# Fitting a nanobody to the helices of an addiction module protein

How do you grip a helical surface where charged side chains lie among aromatic and aliphatic ones? Covering the greasy parts is favorable, but each polar group that loses its water needs a partner in return. That was the problem posed by our target, an addiction module protein from Hymenobacter, or possibly one domain of it.

Target sequence: MIYDTLTPDQLMGLTSEEIRAIIRKIGQRINQLHDQAQAILPTEEREKLSAEWRSIVQVRKTLYDRLYELGEDAFLAQAA

Starting nanobody: EVQLVESGGGLVQAGGSLRLSCVASGIPLGLNVMAWYRQPPGNERDWVATIVGDSTYYADSVKGRFTVSRDNAKNTLYLQMNSLEPEDTATYYCWDFDNDIWGQGTLVTVSS

This is the structural model for those sequences.
């Protein structure tokens, strides 16, 4: 839905806090897709879910690589 | 209810090895971002290792000695710790970044 077109400029403009928030939203969506995959769905809807899943998994990895390049903030997460 | 439970800590001689386990319940670990942290006695919590999908990331102090992995069939995150040093003495915590949930911790003591 929201992150299949994250551009390099958009990525570089995000703070570590914003990146963490996006990664958490992606994780929530992955859990929803996992639950939906347990249901019987029309083929077209299943294909849409699979495409979204593949896209957001890749986006999350890209965001985590950025946090790693920034050297800390997600890996030293604050208890909130 | 979502819980993370660490185990496998204990007393070990310097140069030895331990494998820590973190068993999740109430959620599949699957593709969640999971991490290990440690808190040495009287000190701040320090990052140790993170796993994102199939990718792993390590603090410089443990690189080459520690390995993070997961077994999705057992819903368990692991930390294999080799060539242990007294400086590795700490309470080790697993963390589910996606859900912002911590385990209770497991104590590792490395004696000289």
């Amino acid at each position: 839905m929201i992150y299949d077109t994250l551009t390099p400029d958009q990525l570089m403009g995000l703070t570590s806090e914003e990146i963490r928030a996006i990664i958490r939203k992606i994780g929530q969506r992955i859990n929803q897709l996992h639950d939906q995959a347990q249901a019987i769905l029309p083929t077209e809807e299943r294909e849409k879910l699979s495409a979204e899943w593949r896209s957001i998994v890749q986006v999350r990895k890209t965001l985590y690589d950025r946090l790693y390049e920034l050297g800390e903030d997600a890996f030293l997460a604050q208890a909130a | 209810e979502v819980q993370l439970v660490e185990s496998g800590g204990g007393l070990v001689q310097a140069g030895g090895s331990l494998r820590l386990s973190c068993v999740a319940s109430g959620i599949p670990l699957g593709l969640n971002v999971m991490a290990w942290y440690r808190q040495p006695p009287g000190n701040e919590r320090d990052w140790v290792a993170t796993i994102v999908g199939d990718s792993t990331y390590y603090a410089d102090s443990v690189k080459g000695r520690f390995t993070v992995s997961r077994d999705n069939a057992k819903n368990t995150l692991y930390l294999q710790m080799n060539s242990l040093e007294p400086e590795d003495t700490a309470t080790y915590y697993c963390w589910d970044f996606d859900n912002d949930i911590w385990g209770q911790g497991t104590l590792v003591t490395v004696s000289s």

Residues are numbered sequentially along each chain, without an antibody numbering scheme. Nothing was measured: the structures were predicted, and each outcome came from comparing computed ratings of the interface. At each step a script edited the reference, meaning the best nanobody so far. The first reference was the starting design, which had no reliably predicted position on the target.

## Step 1: V33->W

We begin in CDR1, where V33, with no known partner, became the much larger tryptophan. The variant scored below the reference. Its placement was also uncertain, so no contact could explain the drop.

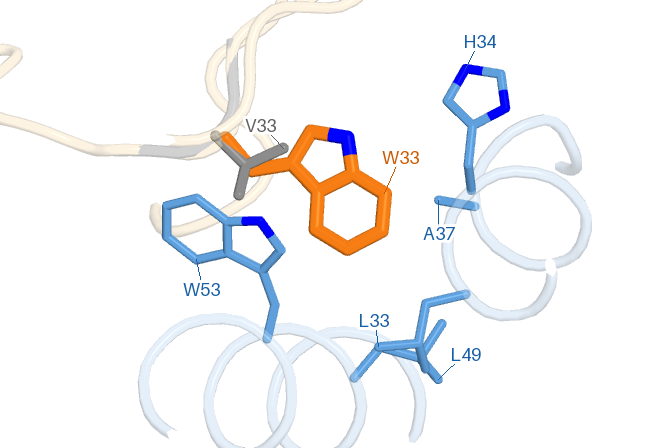
V33->W near target H34, L49 and W53, with the old binder laid onto the new pose, the old side chain gray, the new one orange and target residues blue. The close-ups each come from a single predicted structure, whose polar contacts are dashed; the text counts only contacts that most of the models share.

## Step 2: D98->F

In CDR3, D98, also without assigned contacts, traded its charge for an aromatic ring. The result fell below the reference, and the added hydrophobic surface brought no dependable pose.

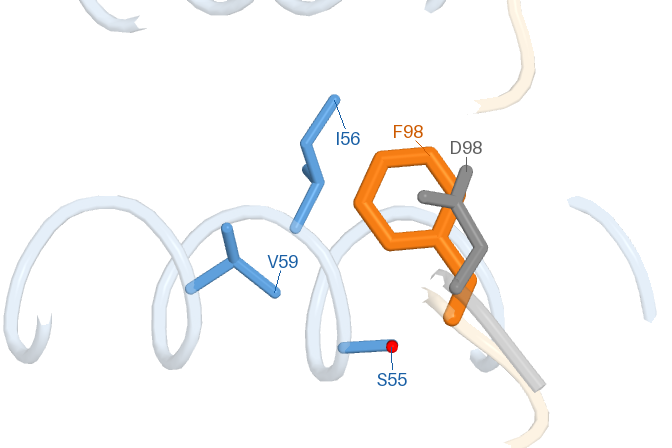
D98->F near target S55, I56 and V59, with the old binder overlaid on the new pose.

## Step 3: T50->V and Y57->P

Two CDR2 residues with unknown partners changed together: T50 lost its hydroxyl, and Y57 became proline. The pair scored below the reference. Proline restricts the backbone, but with the complex unresolved, neither edit could be singled out.

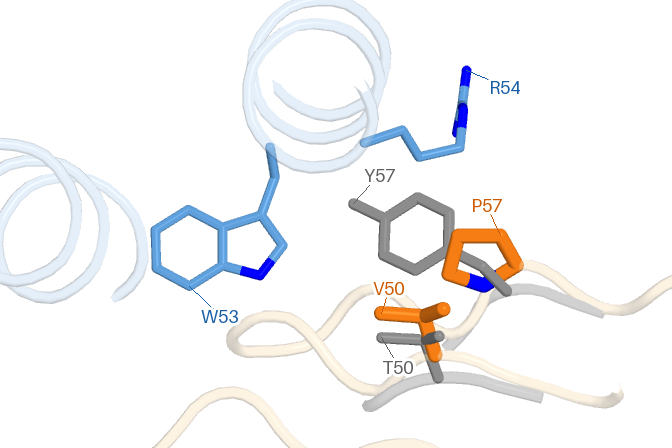
T50->V and Y57->P near target W53 and R54, with the old binder superimposed on the new pose.

## Step 4: Y57->R and D100->H

This step put a positive charge in CDR2 and removed a negative one from CDR3, at positions with no established contacts. It came in below the reference, with no trustworthy pose to say why.

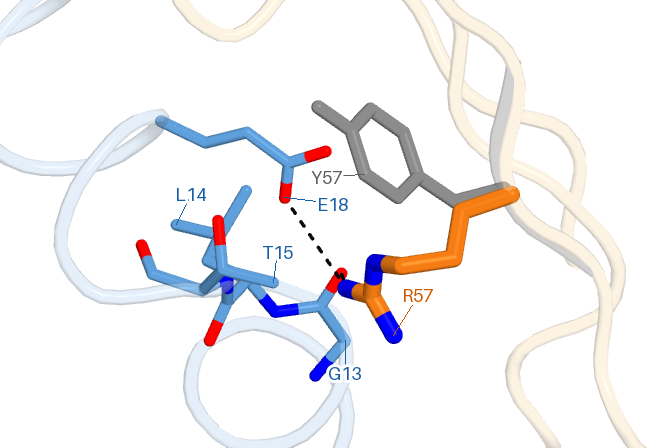
Y57->R near target L14, T15 and E18, with the old binder laid onto the new pose.

## Step 5: V52->Y and D98->E

V52 in CDR2 became a bulky aromatic, while the acid at 98 grew by one methylene. Neither old residue had a defined partner. Together the edits scored below the reference, and the nanobody remained unplaced.

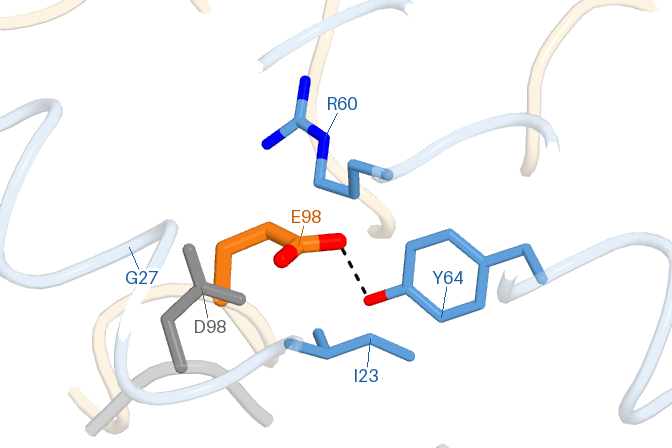
D98->E with target I23, G27, R60 and Y64.

## Step 6: V33->R

Back in CDR1, the unpartnered V33 became a long, positively charged arginine. The score was below that of the reference. Again, no reliable contacts emerged.

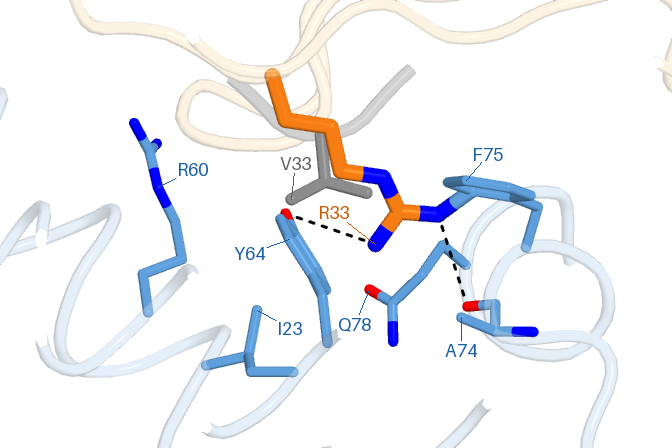
V33->R with target I23, R60, Y64 and F75.

## Step 7: Y57->G and Y58->E

Neighboring CDR2 tyrosines, their contacts unknown, gave way to glycine and glutamate. This design landed below the reference. Losing both rings removed potential packing surface, although the uncertain pose left that explanation a guess.

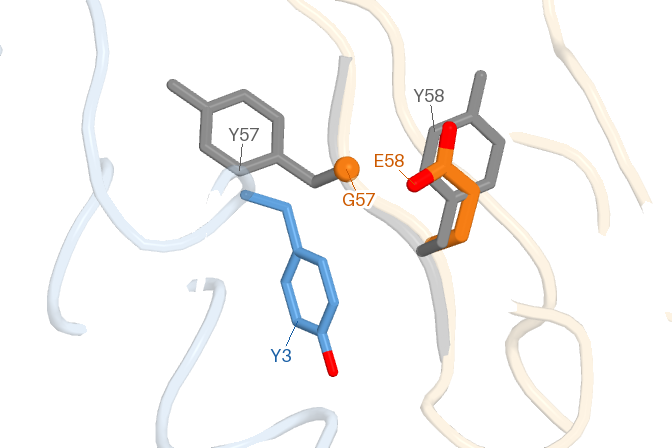
Y57->G and Y58->E near target Y3, with the old binder overlaid on the new pose.

## Step 8: V33->T and V52->Y

Two valines without assigned partners became a similarly shaped but polar threonine and a larger tyrosine. The combination scored below the reference, and its placement was too doubtful to separate their effects.

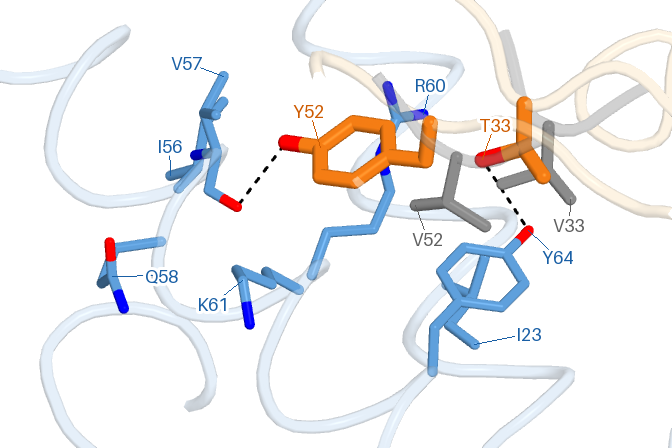
V33->T and V52->Y with target I23, V57, R60, K61 and Y64.

## Step 9: Y58->I

Here Y58 alone, still without a known contact, became a branched aliphatic residue. The variant scored about level with the reference and was not kept. A tie between two unplaced designs said little about this position.

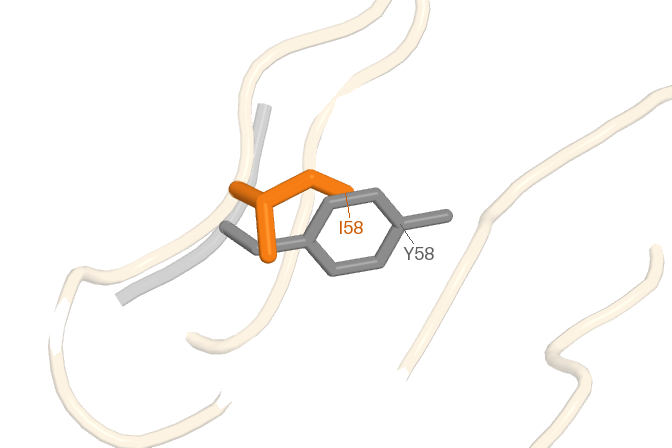
Y58->I, with no target residue near enough to be drawn.

## Step 10: D98->T

D98, its partners still undefined, became a small, neutral threonine. That put the design below the reference, with no credible pose to interpret. The starting sequence remained the reference.

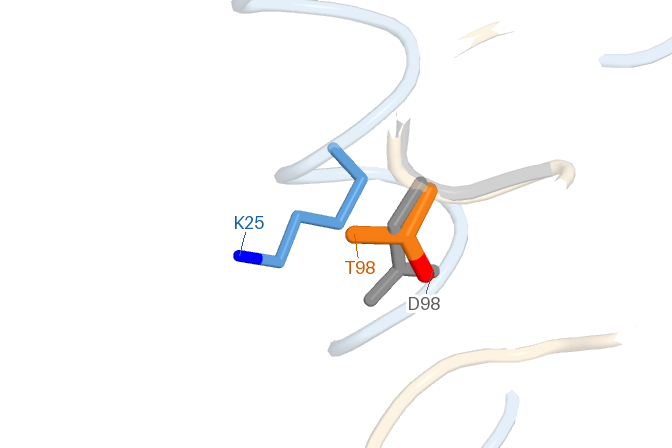
D98->T near target K25, with the old binder superimposed on the new pose.

## Step 11: V33->I

V33, with no identifiable contact, grew by a single carbon. The variant scored far above the reference and replaced it.

Now the nanobody had a defined position, with I33 resting against target R60 and Y64. An arginine's aliphatic stem and a tyrosine's ring both offer nonpolar surface, and isoleucine plausibly fitted them well enough to settle the pose. Why one carbon mattered so much, the contacts did not reveal.

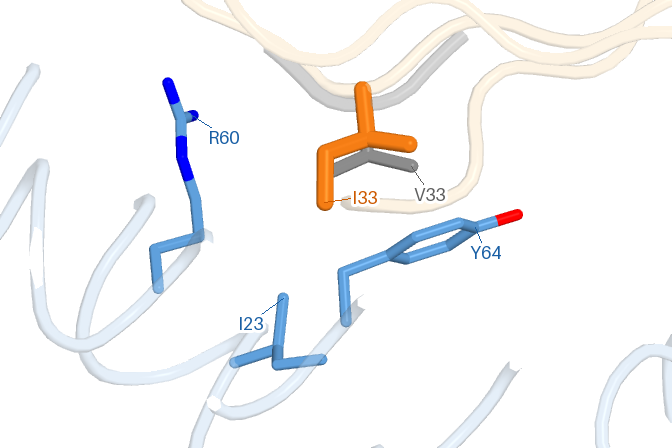
V33->I with target I23, R60 and Y64.

## Step 12: D98->E

With I33 in place, we return to D98, which only grazed target R24 and G27. Lengthening it to glutamate sent the score far below the reference.

E98 did form a salt bridge with target R60, and binder Y37 gained contact with target L76. However, binder L31 lost its packing against target N31. Perhaps reaching for R60 disturbed the neighboring CDR1. Whatever the cause, a new salt bridge did not guarantee a better interface.

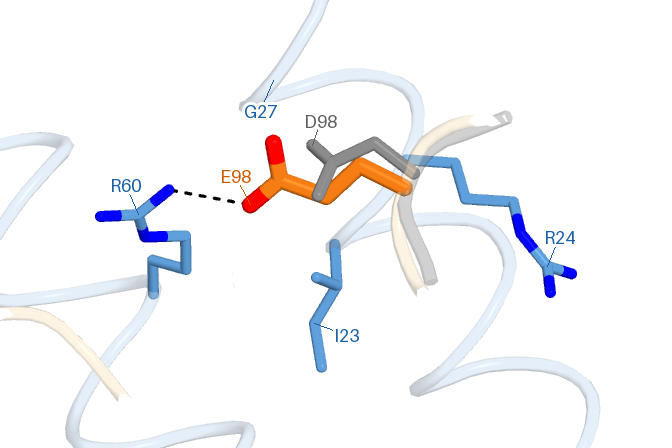
D98->E with target I23, R24, G27 and R60.

## Step 13: S55->E

S55 in CDR2 brushed target K61, and the edit put an acid there. This scored far below the reference.

Although glutamate could in principle pair with lysine, the prediction no longer placed the nanobody reliably. The longer, charged side chain may have been hard to accommodate, but no contacts remained to check that idea.

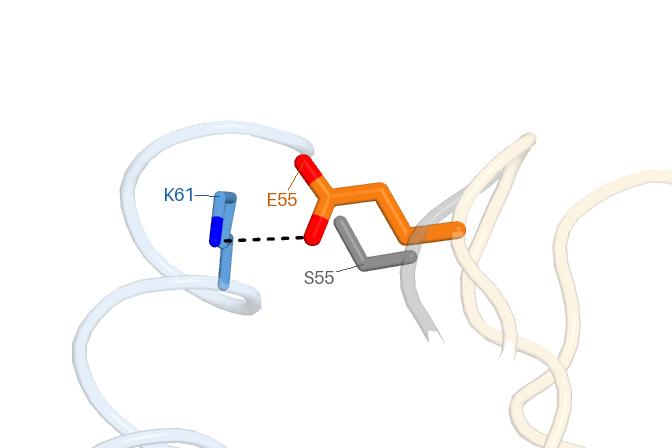
S55->E with target K61.

## Step 14: I33->S

Next, I33, which lay against target R60 and Y64, shrank to a polar serine. The design scored above the reference and was carried forward.

S33 still touched target Y64 and now hydrogen-bonded to it. Binder T50 gave up its own hydrogen bond and packing with Y64, and joined binder Y57 against target F75. Binder Y37 reached target L76, while binder L31 lost contact with target N31.

The likely benefit was a rearrangement that covered more of the target's hydrophobic surface. Size or polarity alone could not explain position 33, since isoleucine had beaten valine and the threonine variant, which also carried Y52, had not.

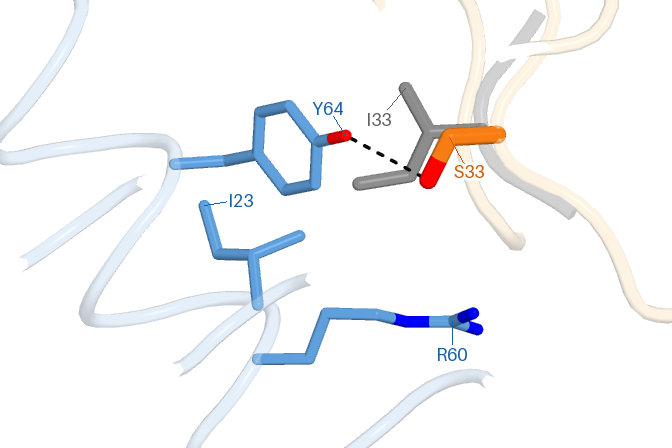
I33->S with target I23, R60 and Y64.

## Step 15: G30->S and V52->Y

G30 in CDR1 had no persistent target contact, whereas V52 nestled against target R60 and Y64. With serine and tyrosine in their places, the score dropped far below the reference.

The pose became uncertain again. Tyrosine may have crowded a space suited to valine, and every design carrying Y52 had scored below its reference. But that edit was never made alone, and losing glycine's flexibility could also have mattered.

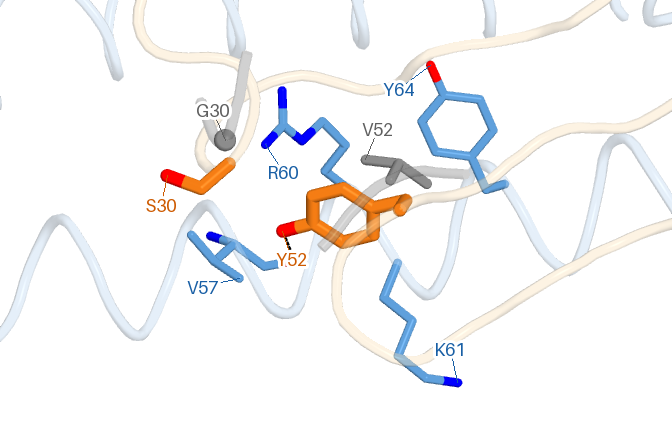
G30->S and V52->Y with target V57, R60, K61 and Y64.

## Step 16: D98->E and D100->E

On the S33 reference, both CDR3 aspartates were lengthened. D98 had lightly touched target R24 and G27, and D100 had no lasting partner. The pair scored above the reference and was kept.

E100 lay along target R24 and formed a salt bridge with it, while E98 settled against target G27. Binder N32 gained a hydrogen bond to target N31, and binder F97 gained packing against target R20. Longer reach probably helped CDR3 engage this helix. Neither edit could take sole credit, and the contrast with step 12 could reflect S33, E100 or both.

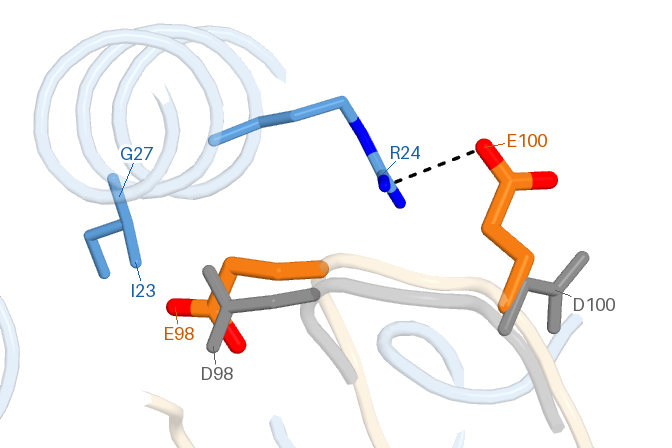
D98->E and D100->E with target I23, R24 and G27.

## The design carrying V33->S, D98->E and D100->E

The design from step 16 was the best overall. It scored far above the start, and its interface was predicted with confidence.

Final nanobody: EVQLVESGGGLVQAGGSLRLSCVASGIPLGLNSMAWYRQPPGNERDWVATIVGDSTYYADSVKGRFTVSRDNAKNTLYLQMNSLEPEDTATYYCWDFENEIWGQGTLVTVSS

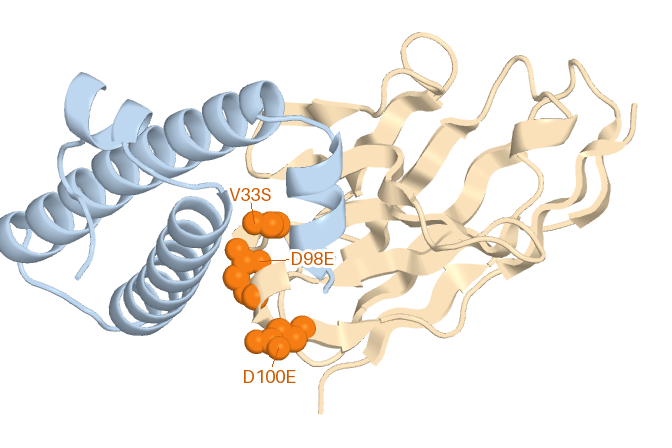
The whole final complex, with the target pale blue, the binder pale orange and side chains that differ from the start as orange spheres.

So what does this target want? The predictions favored aromatic cover for its Y68, F75, L76 and A79, shared among binder Y37, W47, Y57, W95 and W102. Binder L31 supplied an aliphatic side chain for target I30, H34 and W53, while binder F97 lay against target R20, I23, R24 and Q78. These roles came from the modelled complex, and most were never tested by an edit.

Around target R60 and Y64, the predictions favored a compact valine at binder position 52 and a small hydrogen-bonding serine at 33, with isoleucine the runner-up there. In CDR3, they favored glutamates at 98 and 100 together, alongside S33, with the latter glutamate pairing with target R24.

They disfavored tryptophan or arginine at binder position 33, glutamate at 55, and the combinations that put tyrosine at 52 or removed Y57, although much of that evidence came from uncertain poses. Above all, they argued against adding an acid simply because a target lysine or arginine was nearby: charge pairing was favored only when the surrounding contacts held as well.